How does an antibody grip a helical surface where greasy side chains lie among acids, bases and amides? Burying the hydrophobic groups is favorable, but every polar group stripped of water needs a new partner. Our target, an MmcQ/YjbR family DNA-binding protein from Lacibacter luteus, poses this problem to an antibody Fv. All structures and outcomes here come from computational prediction, and real binding may differ.

The target's sequence is: MISNKDFCAMLLSFAEVKEEPHFDKRSFRVKKKIVATLDELNQTACVKLTATEQSVYCLIDETIIKAVPNKWGLQGWTFIYLKKIKKNLLYDVIVSSYCSVAPRSLAQQYLK

The starting Fv is: VH: EVKLVESGGDLVKPGGSLKLSCAASGFSLSDYRMSWVRQTPDKRLEWVATINAGVSDTYYPDSVKGRFTISRDNAKNTLYLQMSSLKSEDTAMYYCARSLLVTSTVIGYWGQGTTVTVSS VL: DIELTQSPSSLTVTAGEKVTMSCKSSQSLLDKKFNDDELTWYQQKPGQPPKLLIYWADSRLSGVPDRFTGSGSGRDFTLTISSVQAEDLAVYYCQNSLKLPITFGAGTKLELK

Here is the predicted structure of the unmutated complex.
Amino acid sequence: MISNKDFCAMLLSFAEVKEEPHFDKRSFRVKKKIVATLDELNQTACVKLTATEQSVYCLIDETIIKAVPNKWGLQGWTFIYLKKIKKNLLYDVIVSSYCSVAPRSLAQQYLK
Amino acid sequence: EVKLVESGGDLVKPGGSLKLSCAASGFSLSDYRMSWVRQTPDKRLEWVATINAGVSDTYYPDSVKGRFTISRDNAKNTLYLQMSSLKSEDTAMYYCARSLLVTSTVIGYWGQGTTVTVSS
Amino acid sequence: DIELTQSPSSLTVTAGEKVTMSCKSSQSLLDKKFNDDELTWYQQKPGQPPKLLIYWADSRLSGVPDRFTGSGSGRDFTLTISSVQAEDLAVYYCQNSLKLPITFGAGTKLELK
């Protein structure tokens, strides 16, 4: 559904987001904080959400959006399966992640 | 769990004022678009106010503009609707509403409502 | 403003029958940024607030039974209940979720015989 290329383009469209290597994955960061990582082989992204947001998104469709099963999941790290997700839901999740790590002055433009 | 609980509905005379409250729990009010939607006795649904997340821009239809003011107190996690110059047409059940998702324009969550009756 | 016209205004059917109701918009509800239609369906049972069923024209909210299907695009939208159950007695509203002002259809009342 969402290609690795389209995912990367979406992340880089956010203010001051830069791509950096992260072990065998790609990472997208604002002010050095990770907004998302991409596992190209499995077409899986990982994003950081607040516990409240993680709970809401997982209830939308837990086959597409699922908390990481270890302590990182308890800290808000959440898997997204790019093969199944709709573009507008992905955008919403990325906005949530970006706003959880970016300064409010940058994040404000994405809140409606 | 997202919860919205309205209060403050009452019987008022035309020209009167009333302030409605909506206590929110399970999320931070500052992160979501919040709205008031009313249901008139003929069962029609009408949007009456929206406050955006972030900078708190507010929006109203012409029918209530200048008479109604939406606001929130983030410390109390409470949404308000200040109504003035009330008319018989304002008689309705008033619902507090939250958007479905952070960027969504879809209303995802509704309270149980509070009844406002404007009658001489 | 976007005007929504729902038809019919009411329906009386037998349990188990297929029900189809229409929502027509005065303007296209297509969101060109995401290529989806911003039409929302709500169910309101007597004495209850509206409840979200379908968003983005065809996306069923988690927990909504499979018998509810949203379809259509542009200006013409349909809510279908494939086999009506007793608990489906309600008024069904469509809503423009594309832009302000937020507008609603007048509703379709579903009754069982």
């Amino acid at each position: 559904m969402i290609s690795n290329k389209d995912f990367c383009a979406m992340l880089l469209s956010f203010a001051e987001v830069k791509e950096e290597p992260h072990f065998d994955k790609r990472s997208f960061r604002v002010k050095k904080k990770i907004v998302a990582t991409l596992d190209e082989l499995n077409q899986t992204a990982c994003v950081k959400l607040t516990a409240t947001e993680q709970s809401v998104y997982c209830l939308i469709d837990e086959t597409i959006i699922k908390a990481v099963p270890n302590k990182w999941g308890l800290q808000g790290w959440t898997f997204i399966y790019l093969k199944k997700i709709k573009k507008n839901l992905l955008y919403d999740v990325i906005v949530s992640s970006y706003c959880s790590v970016a300064p409010r002055s940058l994040a404000q433009q994405y809140l409606k | 769990e997202v919860k919205l609980v309205e209060s403050g509905g009452d019987l008022v005379k035309p020209g009167g004022s009333l302030k409605l409250s909506c206590a929110a729990s399970g999320f931070s009010l500052s992160d979501y678009r919040m709205s008031w939607v009313r249901q008139t006795p003929d069962k029609r649904l009408e949007w009456v106010a929206t406050i955006n997340a972030g900078v708190s821009d507010t929006y109203y239809p012409d029918s209530v503009k200048g008479r109604f003011t939406i606001s929130r107190d983030n410390a109390k996690n409470t949404l308000y609707l200040q109504m003035s110059s009330l008319k018989s047409e304002d008689t309705a059940m008033y619902y507090c509403a939250r958007s479905l998702l952070v960027t969504s324009t879809v209303i995802g969550y509704w309270g149980q409502g509070t009844t406002v009756t404007v009658s001489s | 403003d976007i005007e929504l016209t729902q038809s019919p205004s009411s329906l009386t059917v037998t349990a188990g029958e297929k029900v189809t109701m229409s929502c027509k918009s005065s303007q296209s509800l297509l969101d060109k940024k995401f290529n989806d239609d911003e039409l929302t369906w709500y169910q309101q049972k007597p004495g209850q607030p509206p409840k979200l069923l379908i968003y983005w024209a065809d996306s069923r909210l988690s927990g909504v039974p499979d018998r509810f299907t949203g379809s259509g695009s542009g200006r013409d939208f349909t809510l279908t209940i494939s086999s009506v159950q007793a608990e489906d007695l309600a008024v069904y509203y469509c809503q423009n979720s594309l832009k302000l002002p937020i507008t609603f259809g007048a509703g379709t009342k579903l009754e069982l015989k």

Numbering is sequential along each chain. Binder residues are marked VH or VL, and unmarked residues are the target's. Each variant is built on the best design so far and compared with it.

What happens with VH Gly54Arg in CDR-H2 and VL Trp56Gly in CDR-L2? The pair is predicted to diminish binding. VH Gly54 only grazes Gln108 and Leu111, whereas VL Trp56 rests against Asn88 and Leu89. The variant has no reliable pose, so losing that broad ring is only a plausible cause.

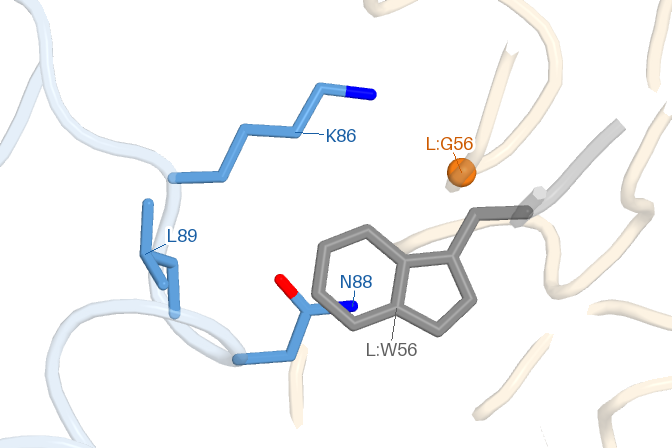
VL Trp56Gly near Lys86, Asn88 and Leu89, with the old side chain gray, the new one orange and target residues blue. Dashes in these pictures mark polar contacts in a single prediction; the text follows the consensus of the predictions, so the two can differ.

How about VH Ala53Asp/Gly54Trp with VL Ser62Val, all in the CDR2 loops? These swaps are expected to hurt badly. The two small VH residues originally brush the target's C-terminal end, and VL Ser62 hydrogen-bonds to the Leu59 backbone. Added bulk may fit poorly, but the new pose is too uncertain to tell.

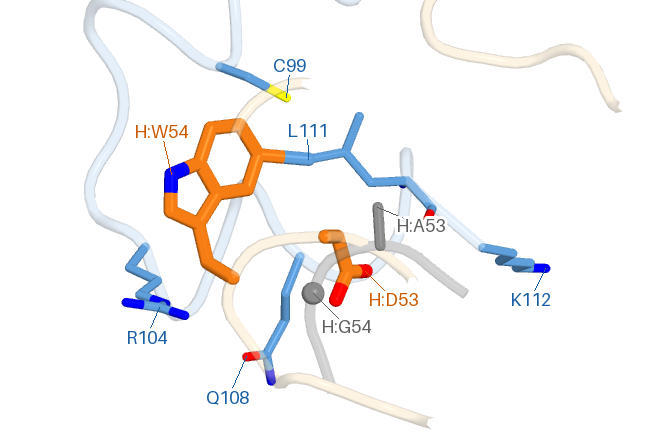
VH Ala53Asp/Gly54Trp near Gln108, Leu111 and Lys112.

And VH Tyr32Arg/Ser99Asp/Val102Arg, across CDR-H1 and CDR-H3? This combination is predicted to boost binding and becomes the best design so far. VH Val102 offered a backbone hydrogen bond to Asp92 and packing on Val95. Arginine keeps both, lies against Asp92, and adds a salt bridge to Glu53 and a hydrogen bond to Ser96. Its long stem and charged tip seem suited to this mixed surface, though the swaps are not separated. VH Arg32 makes only glancing contact, and VH Asp99 nothing steady.

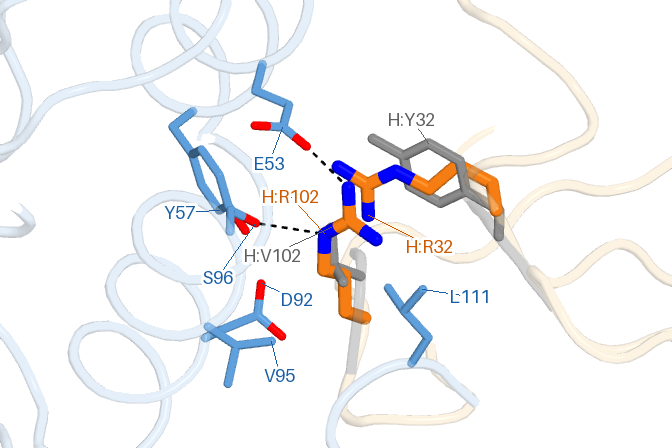
VH Val102Arg/Tyr32Arg with Glu53, Tyr57, Asp92, Val95 and Ser96.

What do VH Ala53Tyr and VL Trp56Tyr/Ser62Ile do? Together they are expected to hurt. VH Tyr53 leans on Leu111, giving up alanine's backbone hydrogen bond with Lys112. VL Tyr56 reaches only Asn88, where tryptophan also covered Lys86 and Leu89. VL Ile62 packs against Ile60 and Glu62 but loses serine's backbone bond to Ile60. The new packing apparently cannot repay these losses.

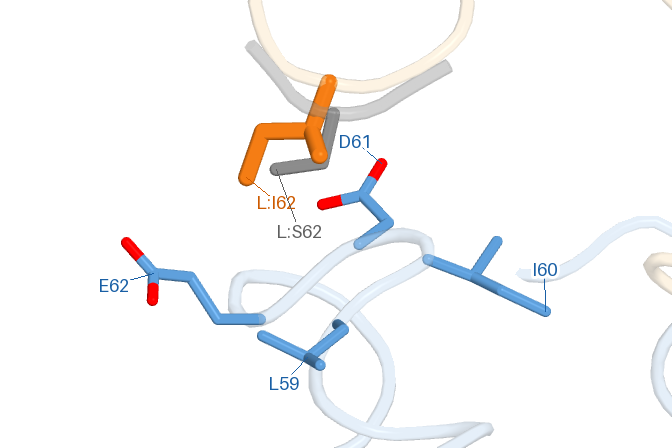
VL Ser62Ile beside Leu59, Ile60, Asp61 and Glu62.

Suppose we make VH Arg32Lys/Arg33Trp in CDR-H1 with VL Ser62Glu? Predicted binding diminishes sharply, and no dependable pose emerges. Both arginines had only marginal contacts, while VL Ser62 bonded to Ile60 through its backbone. A glutamate there might be repelled by Asp61 and Glu62, but that is conjecture.

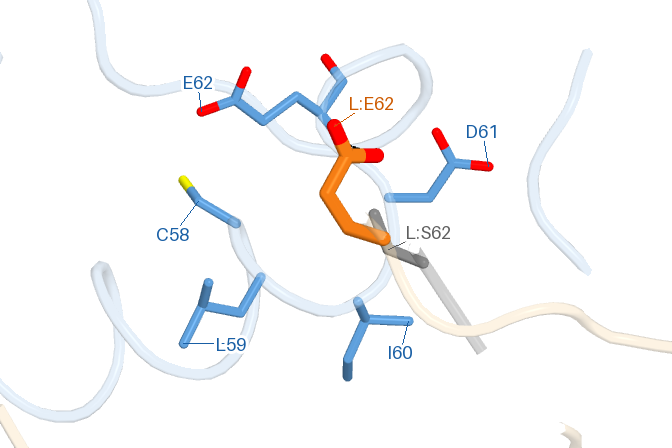
VL Ser62Glu near Ile60, Asp61 and Glu62.

How do VH Gly26Leu/Leu101Ile and the framework swap VL Tyr55Arg fare? They are expected to hurt. VH Ile101 adds Asn88 and Leu89 to leucine's contact with Asp92, while the other two positions stay peripheral. Elsewhere VH Arg32 gains bonds to Tyr57 and Asp92, but VH Thr103 loses its backbone bond to Asp92, and VL Ser59 its bond to Lys86. Those established bonds may be worth more than the new ones.

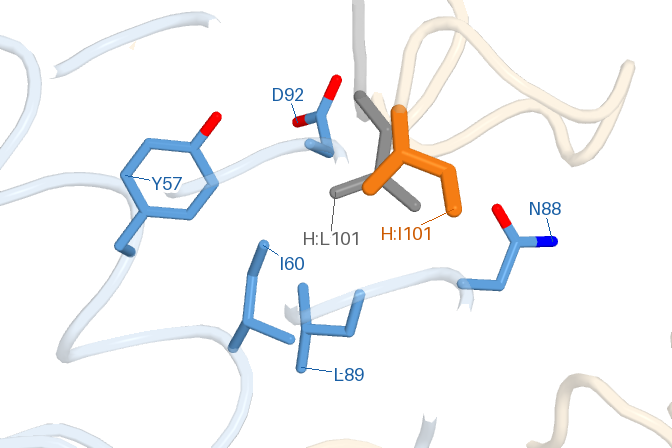
VH Leu101Ile among Ile60, Asn88, Leu89 and Asp92.

What of VH Arg98Gly/Leu100Ile in CDR-H3? The pair is expected to help, and both swaps are carried forward. VH Arg98 scarcely met Val56, and glycine makes no steady contact. VH Ile100 covers Val56 as well as the Ile60 that leucine touched. VH Leu101 also regains contact with Ile60, and VH Tyr109 settles on Val56 and Leu59. Removing a bulky charge and reshaping a nearby side chain may let the loop fit this hydrophobic patch more closely.

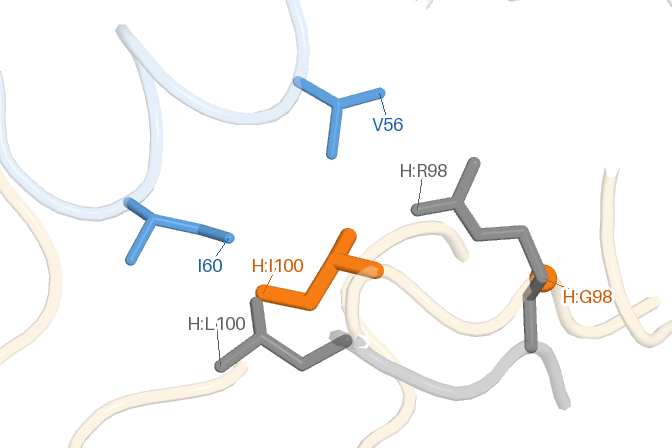
VH Leu100Ile/Arg98Gly with Val56 and Ile60.

Where does VH Asp31Glu/Arg32Tyr, which restores the original tyrosine, take us? It is predicted to boost binding, giving a new best design so far. VH Asp31 hardly reached Glu53; glutamate packs against and hydrogen-bonds to Thr50, despite the like charge of Glu53 nearby. VH Arg32, by now salt-bridged to Glu53, gives way to a ring lying across Thr52, Glu53 and Val56. Together these contacts seem to outweigh an ion pair.

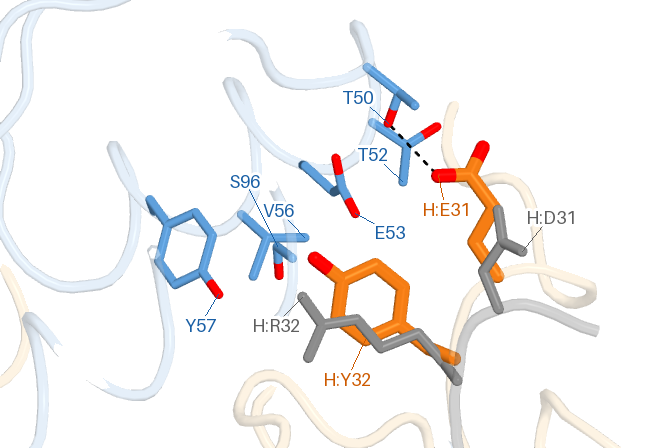
VH Arg32Tyr/Asp31Glu with Thr50, Thr52, Glu53 and Val56.

What follows from VH Glu31Arg/Asn52Ser? Predicted binding is essentially unchanged, so neither swap is kept. VH Arg31 still touches Thr50, trading the hydrogen bond for a salt bridge with Glu53. VH Ser52 stays against Lys112 but lacks asparagine's bond to its backbone. Gains and losses may simply cancel.

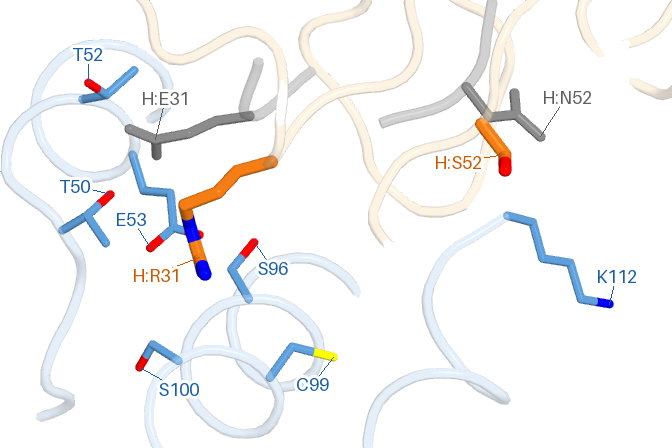
VH Glu31Arg/Asn52Ser with Thr50, Glu53 and Lys112.

Now what about VH Glu31Leu/Tyr109Ser with VL Asp36Asn in CDR-L1? The three are expected to hurt greatly. Leucine cannot hydrogen-bond to Thr50 and only skims it. VH Ser109 abandons tyrosine's contact with Leu59, and VL Asn36 touches Asn88 without aspartate's hydrogen bond. Each swap gives something up, so none can be singled out.

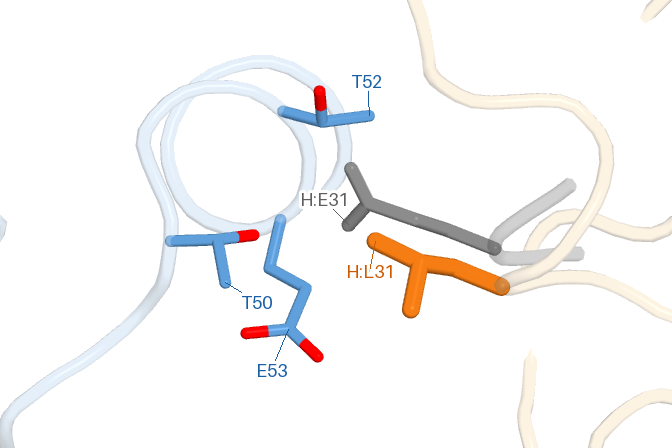
VH Glu31Leu near Thr50, Thr52 and Glu53.

How does the interface respond to VH Ala53Leu/Ser104Phe? The pair is predicted to diminish binding severely. Both original residues merely brushed Lys112. Now VH Leu53 meets Leu111, and VH Phe104 presses on Asn88 and Asp92. Meanwhile VH Arg102 loses its packing on Asp92 and Val95 and its bond to Ser96, suggesting that the extra bulk unsettles CDR-H3.

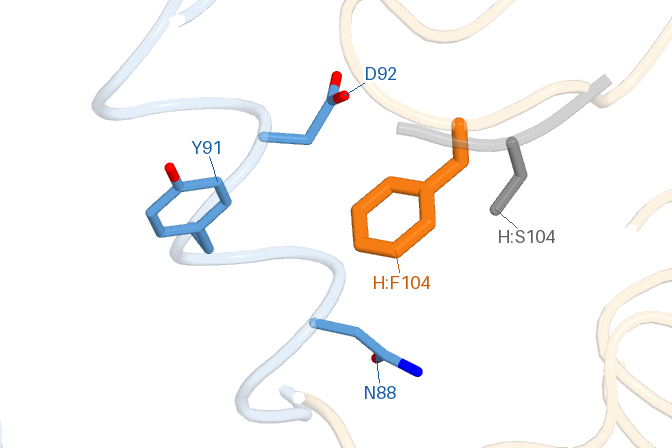
VH Ser104Phe beside Asn88, Tyr91 and Asp92.

And if we pair VH Glu31Asn with VL Ser62Trp? We expect this to hurt a great deal. VH Asn31 loses the bond to Thr50. VL Trp62 lies on Asp61, Glu62 and Thr63, but serine's backbone bonds to Leu59 and Ile60 disappear, as does the packing of VL Leu61 on Leu59. The large ring probably keeps the backbones apart.

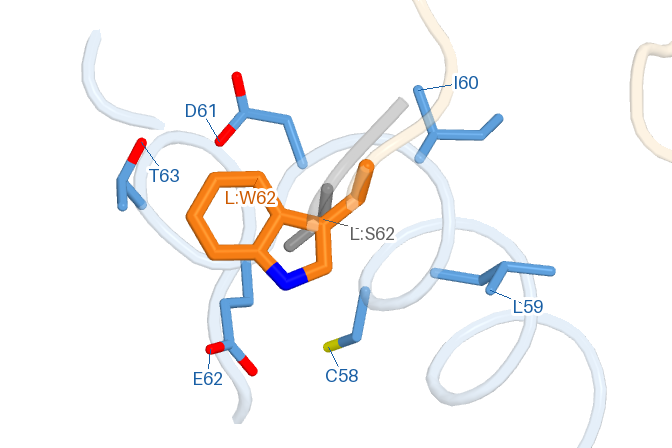
VL Ser62Trp alongside the target stretch from Cys58 to Thr63.

What comes of VH Glu31Asp/Arg102Ile with VL Ile102Thr in CDR-L3? A steep drop in binding is predicted. VH Asp31 preserves the Thr50 bond, and VL position 102 has no steady contact either way. VH Ile102 keeps the backbone bond to Asp92 and touches Val95, but cannot pair with Glu53 or Ser96. That makes losing arginine the likeliest cause, although VL Leu61 also slips off Leu59.

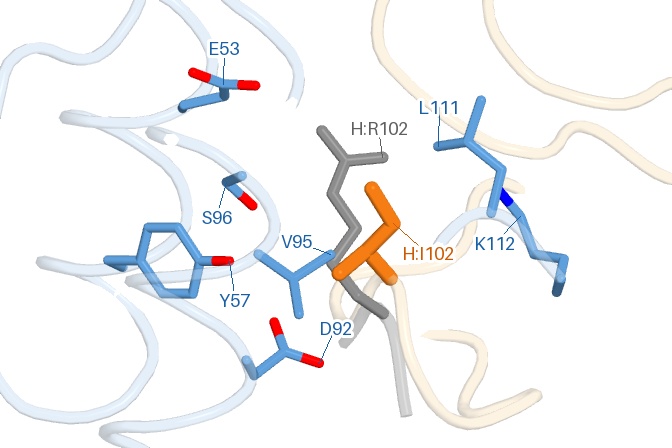
VH Arg102Ile with Glu53, Asp92, Val95 and Ser96.

How about VH Arg102Thr with VL Phe34Ile in CDR-L1? These are expected to hurt markedly. VH Thr102 finds a hydrogen bond to Tyr57, yet forfeits arginine's links to Glu53 and Ser96. VL Phe34 spanned Lys87, Asn88 and Tyr91, whereas isoleucine just grazes the last two. Both replacements seem to lack reach.

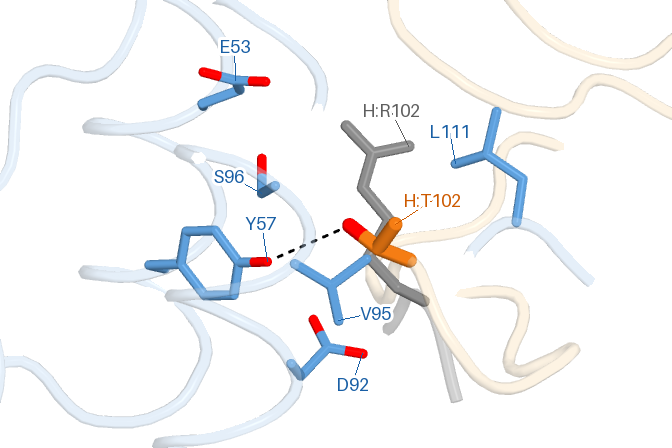
VH Arg102Thr with Glu53, Tyr57, Asp92 and Ser96.

What does VL Phe34Met/Tyr55Phe bring? It is expected to make little difference and is not adopted. VL Met34 loses Lys87 but still packs against Asn88 and Tyr91, so a long, flexible side chain can apparently stand in for the ring. VL Phe55 meets Ile60 as tyrosine did, suggesting the hydroxyl is dispensable.

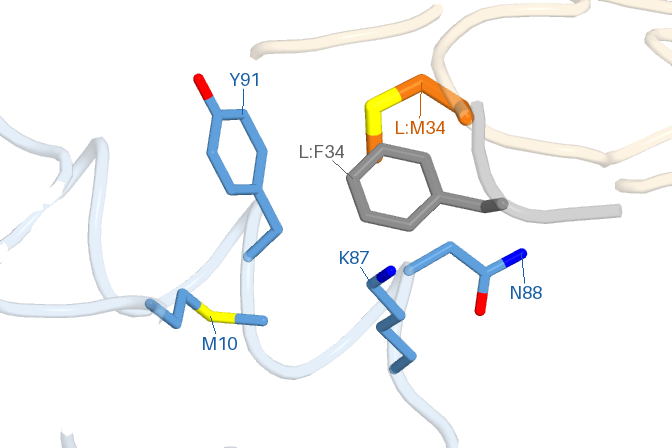
VL Phe34Met beside Lys87, Asn88 and Tyr91.

What is the effect of VH Tyr109Asp with VL Leu61Ile in CDR-L2? Binding is predicted to diminish substantially. Both original side chains touched Leu59. VH Asp109 makes no steady contact, and VL Ile61 retains only Ile60. Uncovering hydrophobic Leu59 from two sides probably accounts for the cost.

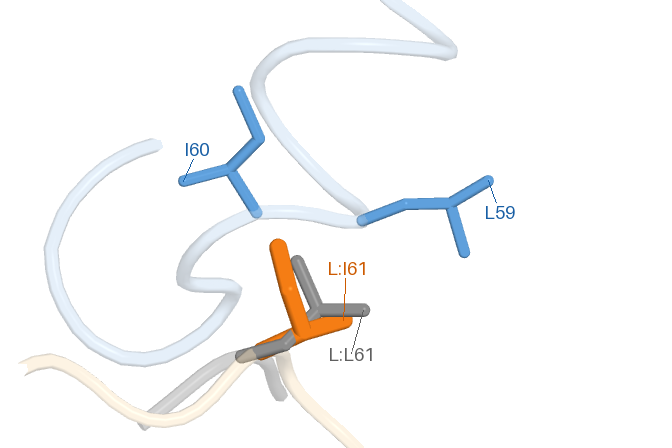
VL Leu61Ile with Leu59 and Ile60.

And VH Ala53Leu/Ile100Leu/Arg102Gly? This set is expected to hurt badly, leaving no trustworthy pose. It enlarges a residue near Lys112, reshapes one covering Val56 and Ile60, and removes the side chain bridging Glu53 and Ser96. Any of these could contribute.

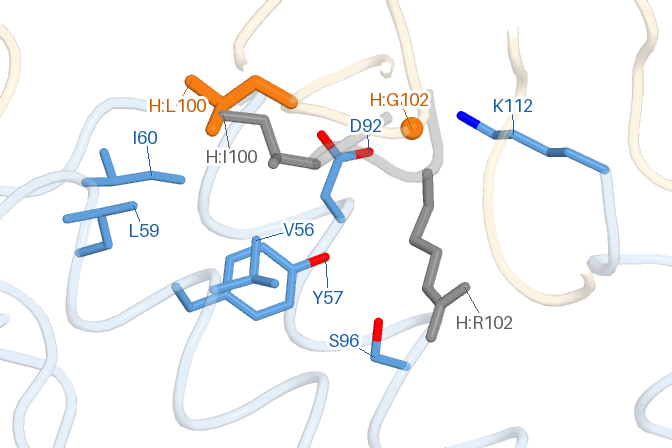
VH Arg102Gly/Ile100Leu near Val56, Ile60, Asp92 and Ser96.

The best design overall carries VH Asp31Glu/Arg98Gly/Ser99Asp/Leu100Ile/Val102Arg, with VH Tyr32 restored and VL unchanged. It has a confidently modelled interface and is predicted to bind far better than the start.

Its sequence is: VH: EVKLVESGGDLVKPGGSLKLSCAASGFSLSEYRMSWVRQTPDKRLEWVATINAGVSDTYYPDSVKGRFTISRDNAKNTLYLQMSSLKSEDTAMYYCAGDILRTSTVIGYWGQGTTVTVSS VL: DIELTQSPSSLTVTAGEKVTMSCKSSQSLLDKKFNDDELTWYQQKPGQPPKLLIYWADSRLSGVPDRFTGSGSGRDFTLTISSVQAEDLAVYYCQNSLKLPITFGAGTKLELK

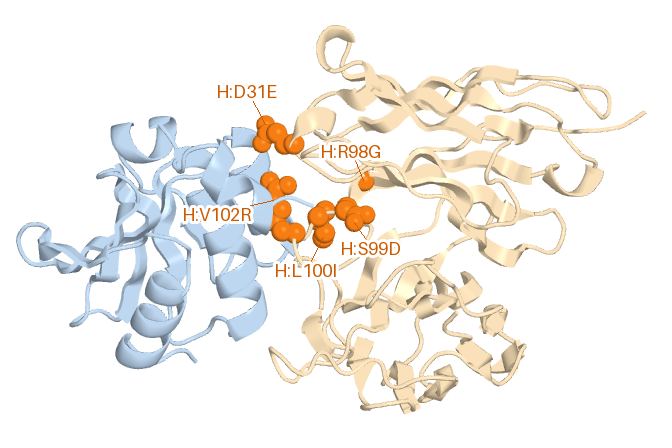
The final complex, with the target pale blue, the binder pale orange and side chains that differ from the start as orange spheres.

So what does this target want? With the caution that every swap came in company, the predictions favor hydrophobic cover for Val56, Leu59 and Ile60, supplied by VH Tyr32, VH Ile100, VH Leu101, VH Tyr109 and VL Leu61. They favor arginine at VH 102, reaching Glu53 and Ser96, with VH Thr103 bonded to Asp92. At VH 31, either glutamate bonding to Thr50 or arginine pairing with Glu53 appears acceptable.

Around Asn88, the predictions favor the broad ring of VL Trp56, phenylalanine or methionine at VL 34, and the hydrogen bond from VL Asp36, while VL Asp58 and VL Ser59 hold Lys86. They favor a small serine at VL 62, where the two backbones meet. They argue against added bulk there or at VH 53, VH 54 and VH 104, against shortening VH Arg102, and against uncovering Leu59. New contacts are expected to help most when the established ones survive.